Client: The target is PhnH, a phosphonate C-P lyase system protein from an unclassified Bartonella: MQNPNIQPSIQDELDNRHFEKLMKALANPGCDITCDNLSWATFCETLLDRETRFFFDEPTLRQKLQATGALPSSLPQAQYVFMSLENESDVEAIKHIAIGDLLYPEKGALLIAPAQFGVGTALKLSGPGIKGQKTIHIGGVHPEFWAMRNALISYPLGFDIFFFGQNSLIGLPRSTYVEVL

The starting design is a 67-residue minibinder: GRRRRRRRRRRRRQALQLLEALLEIARENGLEPTEEMLKVLNALADGKISPKEAIEIFKAIIEKKKQ

Predicted starting complex, target first:
């Protein structure tokens, strides 16, 4: 039991530092942003509260998710989607991710997915926050995901992504054009 | 407290939404997000400024860059 209104917690400061990295990653798409100790739990702690709906298929974090007060929901209704993208079944499932509508494009989801950087599918990126074009490699993501993403996004409708490794973060907003090489 | 944490998380959601709007404006106008813009978003997320104040600062930054 603590009284956080009297003293800011160390966890509050860590959450702020993590959030600053998330913002940097979205503003600089495709850049490998160093961010220590990333995990599913890190994103849940920083982003979820009782006003948010989430989709997550990870039994080991159920207690932590409940502690946020956030509401579990189906994929089409989730604001935050925590999901591995390794398998074809993951790609089939993610087709139902919320992409918003023209009145409320912000209802498009934020997808958080583990990935490997510097290996796997070669991608050429362009758009806001990228000077010219940028080539990156993302692995641990089924190759058909990229075609699915391109088919789902019709700006401003779409979804945004944080890819994470243990200490690395790459943001991929819906405004970033992605070409598989 | 819990009320303070909820306000901080709400401010974080507001900052993400404003970043999305900034990226849309940049796409439409050929502008790049800058370190100045990120500082404004971080100030919003920390609760140091309101969403209205953040929008006013963004408008000023965008206007300066167009000149």
């Amino acid at each position: 039991m603590q009284n956080p209104n009297i003293q800011p917690s160390i966890q509050d400061e860590l959450d702020n530092r993590h959030f600053e990295k998330l913002m940097k990653a979205l503003a600089n798409p495709g850049c490998d942003i160093t961010c220590d100790n990333l995990s599913w739990a890190t994103f849940c702690e920083t982003l979820l509260d009782r006003e948010t709906r989430f989709f997550f298929d990870e039994p080991t974090l159920r207690q932590k998710l409940q502690a946020t007060g956030a509401l579990p929901s189906s994929l089409p209704q989730a604001q935050y989607v925590f999901m591995s993208l390794e398998n074809e079944s993951d790609v089939e499932a993610i087709k139902h991710i919320a992409i918003g509508d023209l009145l409320y494009p912000e209802k498009g989801a934020l997808l958080i997915a583990p990935a490997q950087f510097g290996v796997g599918t070669a991608l050429k990126l362009s758009g806001p926050g990228i000077k010219g074009q940028k080539t990156i490699h993302i692995g641990g993501v089924h190759p058909e995901f990229w075609a699915m993403r391109n088919a789902l996004i019709s700006y401003p409708l779409g979804f945004d992504i944080f890819f994470f490794g243990q200490n690395s973060l790459i943001g991929l907003p819906r405004s970033t054009y992605v070409e598989v090489l | 407290g819990r009320r303070r944490r909820r306000r901080r998380r709400r401010r974080r959601r507001q900052a993400l939404q404003l970043l999305e709007a900034l990226l849309e404006i940049a796409r439409e106008n050929g502008l790049e997000p800058t370190e100045e813009m990120l500082k404004v978003l971080n100030a919003l997320a920390d609760g140091k400024i309101s969403p209205k104040e953040a929008i006013e600062i963004f408008k000023a930054i965008i206007e300066k860059k167009k000149q």

Where does it sit?

Consultant: Every structure and binding effect I describe is computed, not measured. Arginines early in the binder's first helix meet the target's acidic Asp12, Glu45, Asp49 and Glu51. Nonpolar side chains from its first two helices cover target Phe19, Met23, Leu26 and Ala27, and the first helix ends by target Pro128 and Tyr155.

Client: Taking that binder as the current lead, what is the brief verdict on Gln17→Asn, Leu19→Glu, Ala26→Ser and Arg27→Lys?

Consultant: A large predicted decline. Leu19 lies against target Met23 and Leu26, and Arg27 against target Pro128 and Tyr155, while the other two make only glancing contact. The mutant cannot be placed reliably, but a charge at position 19 plausibly clashes with its greasy surroundings.

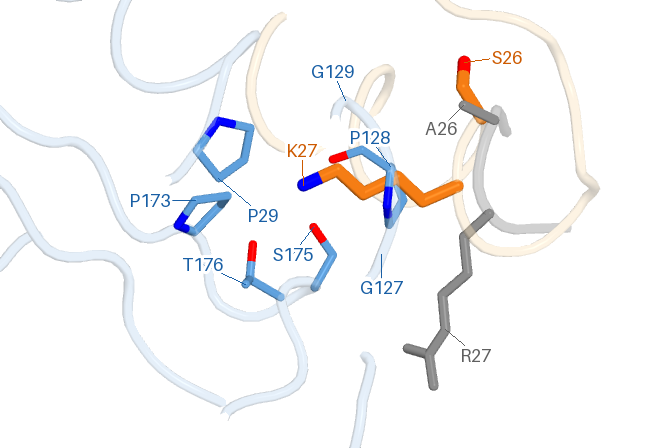
Arg27→Lys and Ala26→Ser laid onto the earlier pose near target Pro128 and Pro173, with old side chains gray, new ones orange and target residues blue. Each close-up shows one of several predicted models, with close polar atoms joined by dashes; a bond that most other predictions lack is treated as absent in the text.

Client: Would Leu23→Pro be preferred over the current lead?

Consultant: No, the lead is predicted to bind better. Leu23 rests on target Pro173, and the mutant has no dependable pose. Proline lacks the backbone hydrogen a helix needs, so it may distort the main binding helix.

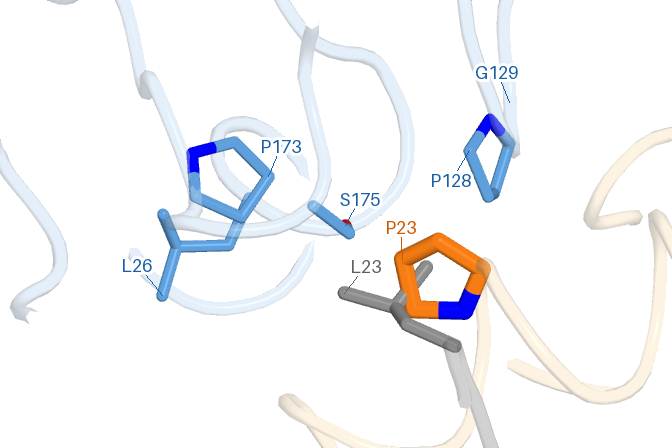
Leu23→Pro near target Leu26 and Pro173.

Client: Arg8→Ala, Arg9→Glu and Arg10→Gln: good idea or bad?

Consultant: Bad; modelled binding drops. Arg8 and Arg9 form salt bridges with target Asp12 and Glu45, while Arg10 grazes target Asp49. The mutant's placement is uncertain, but stripping positive charge and adding an acid probably suits this acidic patch poorly.

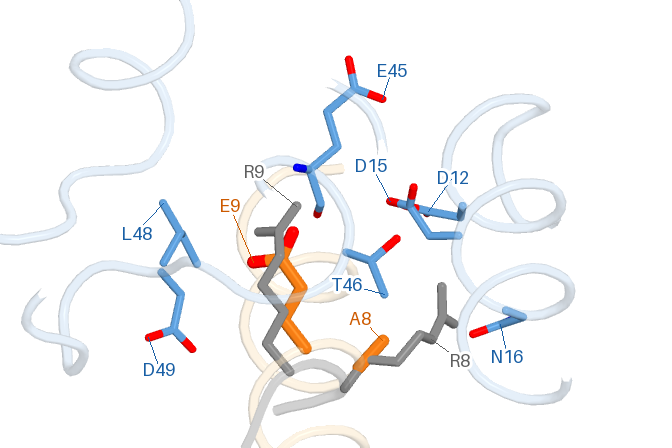
Arg9→Glu and Arg8→Ala near target Asp12, Glu45 and Asp49.

Client: Gln17→Lys, Glu24→Gln and Thr34→Val?

Consultant: Improvement, by prediction, making this the current lead. Gln24 keeps the glutamate's contact with target Tyr155, and neither Lys17 nor Val34 engages the target steadily. Binder Arg13 gains a hydrogen bond to target Leu47's backbone, but the swapped residues' own contacts don't explain the gain.

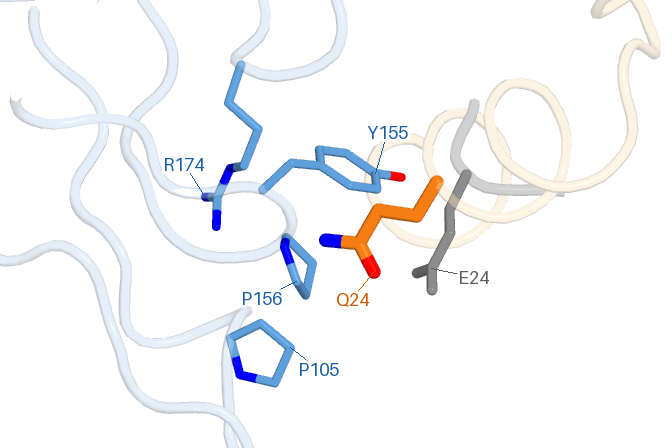
Glu24→Gln near target Tyr155 and Arg174.

Client: Would you prefer the mutant with Arg13→Pro, Arg27→Glu, Leu38→Ile and Ala45→Phe?

Consultant: No, the lead is expected to bind far better. Arg13 pairs with target Asp49 and Glu51, Arg27 hydrogen-bonds to target Ser175 and Tyr177, and Leu38 and Ala45 touch target Ala27 and Phe19. No convincing pose emerges. Proline could both erase salt bridges and bend the helix, though any of these swaps may contribute.

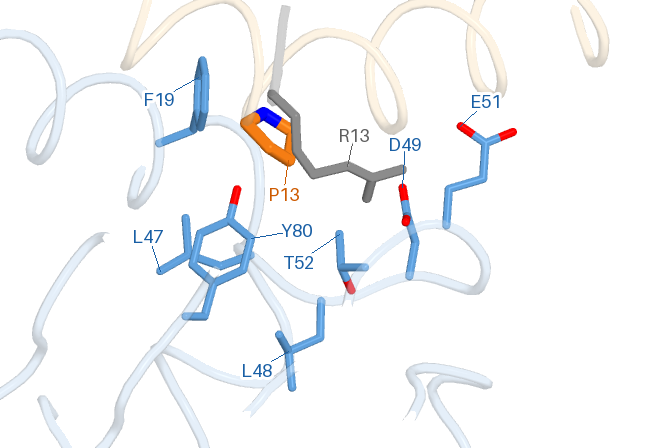
Arg13→Pro near target Asp49, Glu51 and Tyr80.

Client: Is combining Arg12→Gly, Arg13→Tyr and Arg27→Gln a good or bad idea?

Consultant: Bad; predicted binding drops sharply. Arg12 hydrogen-bonds to target Asn16 and Thr46, and glycine offers no side chain while tending to loosen helices. Tyrosine cannot replace Arg13's salt bridges, and glutamine has less reach than Arg27. Without a trustworthy pose, these remain possible causes.

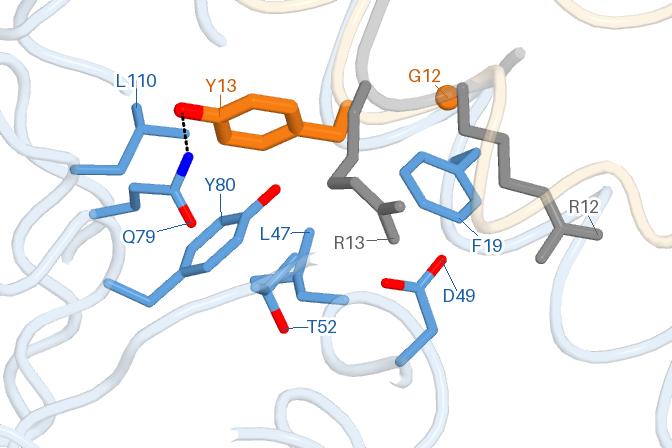
Arg13→Tyr and Arg12→Gly near target Phe19, Asp49 and Tyr80.

Client: Your short verdict on Arg12→Gln, Arg27→Phe and Glu32→Asp?

Consultant: A computed improvement, and all three are carried forward. Gln12 retains contact with target Asn16 and Phe19. Phe27 gives up arginine's hydrogen bonds and lies against target Gly127 and Pro128, a reasonable surface for a ring. Asp32 loses glutamate's bond to target Gly129. So Arg12 and Arg27 are replaceable, which casts more suspicion on losing Arg13 earlier.

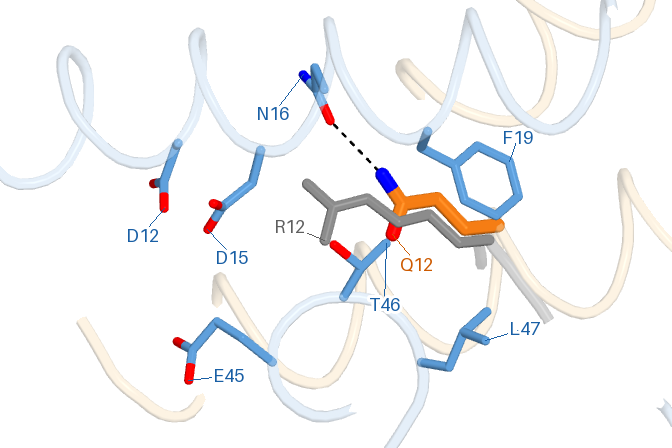
Arg12→Gln near target Asn16 and Phe19.

Client: Would Arg9→Lys, Glu20→Ile, Asn42→Phe and Phe58→Val be preferred over that lead?

Consultant: Yes, this mutant is predicted to bind far better and takes over. Glu20 has a salt bridge to target Arg174 but sits beside the like-charged target Asp160. Ile20 instead nestles against target Leu26, Asp160 and Pro173. Phe42 covers target Phe19, Glu20 and Met23, a surface asparagine scarcely reaches. Lys9 preserves bonds to the backbone of target Glu45 and Leu48, and Val58 makes no lasting contact. Less repulsion and more nonpolar burial are likely reasons, though no swap is isolated.

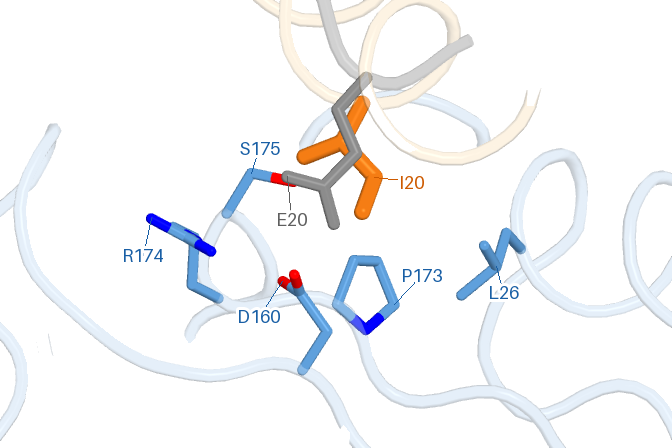
Glu20→Ile near target Leu26, Asp160 and Pro173.

Client: Gln12→Ser, Ala15→Lys and Leu19→Phe: good or bad?

Consultant: Bad; expected affinity falls steeply, and the pose is unresolved. Ala15 and Leu19 both sit against target Met23, where a long charged chain and a bulky ring may not fit. Serine may also be too short to keep Gln12's bond to target Asn16.

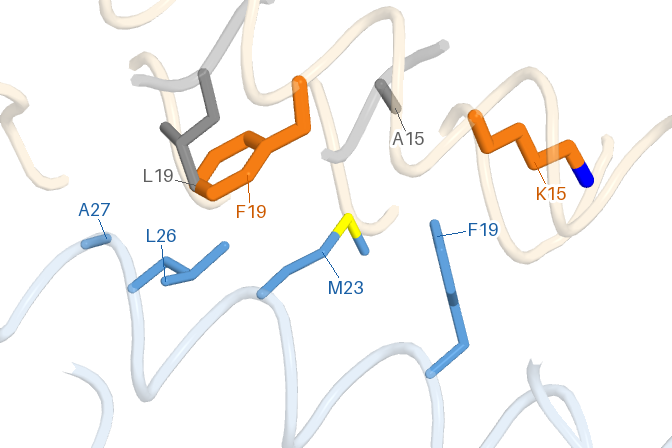
Leu19→Phe and Ala15→Lys near target Phe19, Met23, Leu26 and Ala27.

Client: A verdict on Met37→Ile?

Consultant: Improvement, as modelled, so it joins the current lead. Neither side chain holds a target contact. Binder Asp32 gains a bond to target Gly129's backbone, while binder Arg8 loses its salt bridge to target Asp12. Isoleucine might settle the second helix, but the contacts leave the cause open.

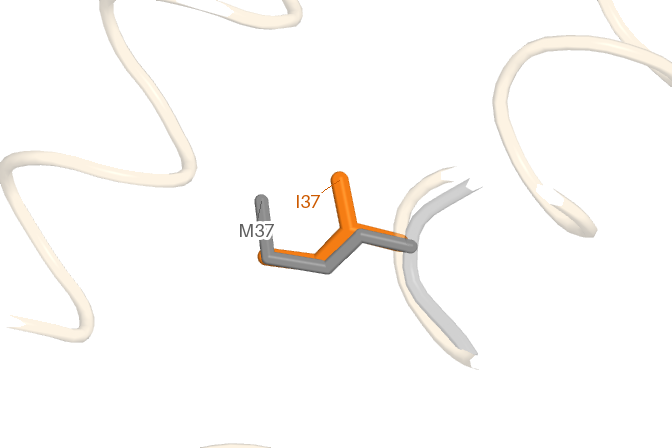
Met37→Ile, with no target residue close enough to draw.

Client: Would you choose Leu16→Phe, Lys17→Leu and Leu23→Phe over the current lead?

Consultant: No, the lead has better predicted binding. Phe16 keeps leucine's nonpolar partners and adds target Leu47, and position 23 still touches target Ala27. Lys17, however, now hydrogen-bonds to the backbone of target Glu106 and Gly108, which leucine's side chain cannot do. That loss may matter, along with hydrogen bonds lost by binder Gln12 and Arg13.

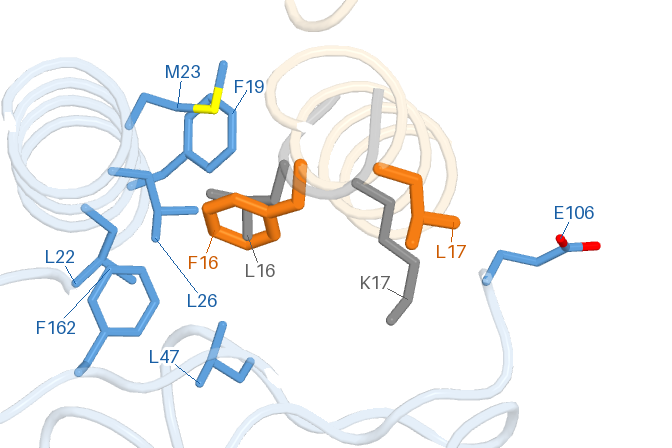
Leu16→Phe and Lys17→Leu near target Phe19, Leu47 and Glu106.

Client: Good or bad idea: Arg13→Phe, Ala21→Val and Phe42→Val?

Consultant: Bad; computed binding is far weaker. Phe13 keeps contact with target Tyr80 but forfeits the salt bridges to target Asp49 and Glu51. Val42 only skims the patch Phe42 covers, and position 21 brushes target Tyr155 either way. The losses at 13 and 42 are the likeliest causes.

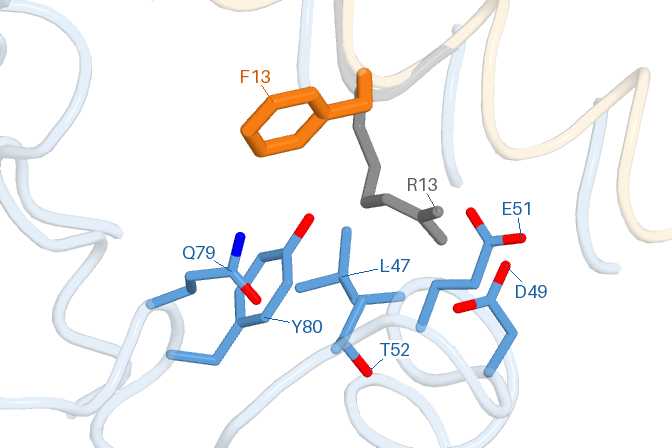
Arg13→Phe near target Asp49, Glu51 and Tyr80.

Client: How would you sum up Ile20→Arg?

Consultant: A large predicted decline. Arginine gains a salt bridge to target Asp160 and bonds to the backbone of target Gly108 and Ala109. Yet it abandons target Leu26 and Pro173 and approaches the positive target Arg174. The new polar contacts apparently cannot repay the lost packing and added repulsion.

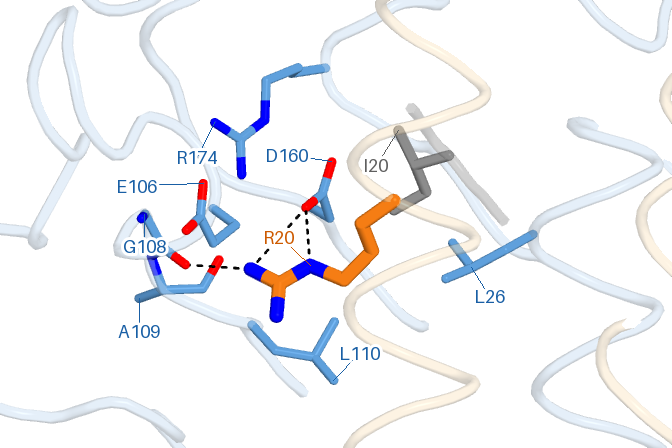
Ile20→Arg near target Leu26, Asp160 and Arg174.

Client: Would Leu16→Phe alone be preferred?

Consultant: No; predicted binding is about equal, so the lead stays. The ring again adds target Leu47, perhaps offset by binder Arg13 losing its bond there and binder Ile20 leaving target Leu26. The earlier decline involving Phe16 therefore probably reflects Lys17→Leu, Leu23→Phe or the combination.

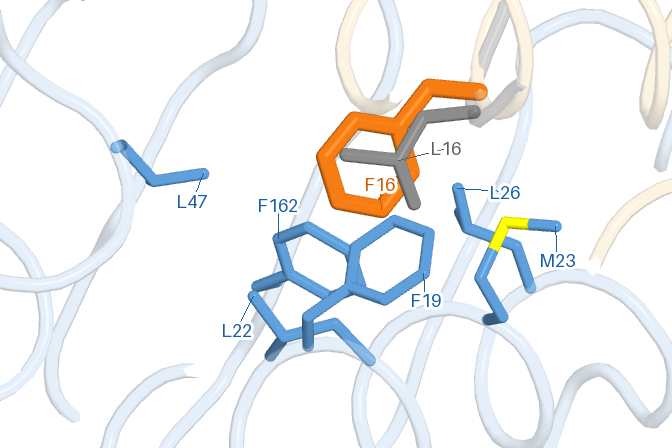
Leu16→Phe near target Phe19, Met23 and Leu47.

Client: And Lys17→Asn, Val34→Thr and Phe42→Glu, good or bad?

Consultant: Bad; modelled affinity drops. Asn17 touches target Glu106 without lysine's hydrogen bonds, and Glu42 hardly reaches target Met23, giving up the ring's packing. Thr34 sits more firmly on target Ala27 than valine does, so I suspect the other two swaps.

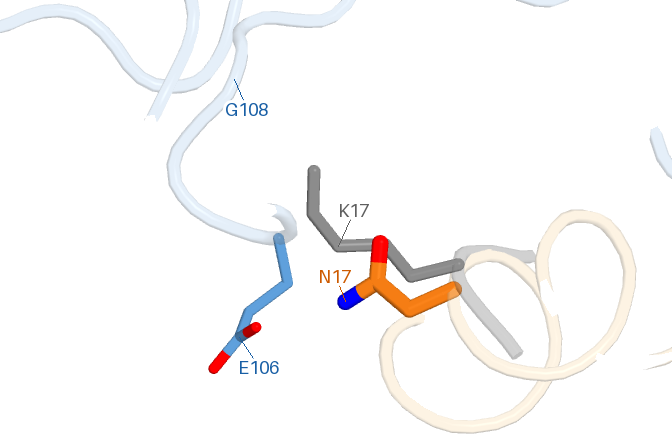
Lys17→Asn near target Glu106 and Gly108.

Client: Which design comes out best overall?

Consultant: The lead that gained Met37→Ile, which has a confidently modelled interface and far better predicted binding than the start: GRRRRRRRKRRQRQALKLLIALLQIAFENGLDPVEEILKVLFALADGKISPKEAIEIVKAIIEKKKQ

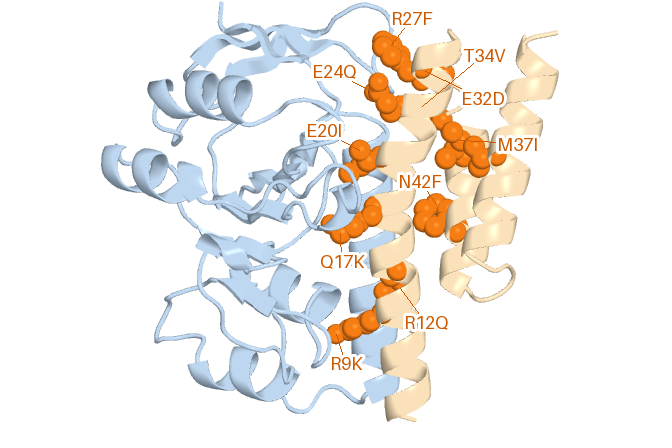
The whole final complex, with the target pale blue, the binder pale orange and side chains that differ from the start as orange spheres.

Client: So what does this target want from a binder?

Consultant: The predictions favor positive charge facing its acidic patch, especially binder Arg13 against target Asp49 and Glu51. Hydrogen-bond donors with enough reach suit binder positions 9, 12 and 17, here lysine, glutamine and lysine.

They also favor a nonpolar face over target Phe19, Met23, Leu26 and Ala27. On the binder, that means alanine at 15 and 45, leucine at 19, 23, 38 and 41, leucine or phenylalanine at 16, isoleucine at 20 and a ring at 42. Another ring at 27 suits target Pro128.

They disfavor proline in the first helix, charge on the nonpolar face even when it buys a salt bridge, replacing Arg13 and shrinking Phe42. Single swaps support isoleucine over arginine at 20, isoleucine over methionine at 37 and leucine over proline at 23; the other preferences are inferred from contacts and grouped swaps.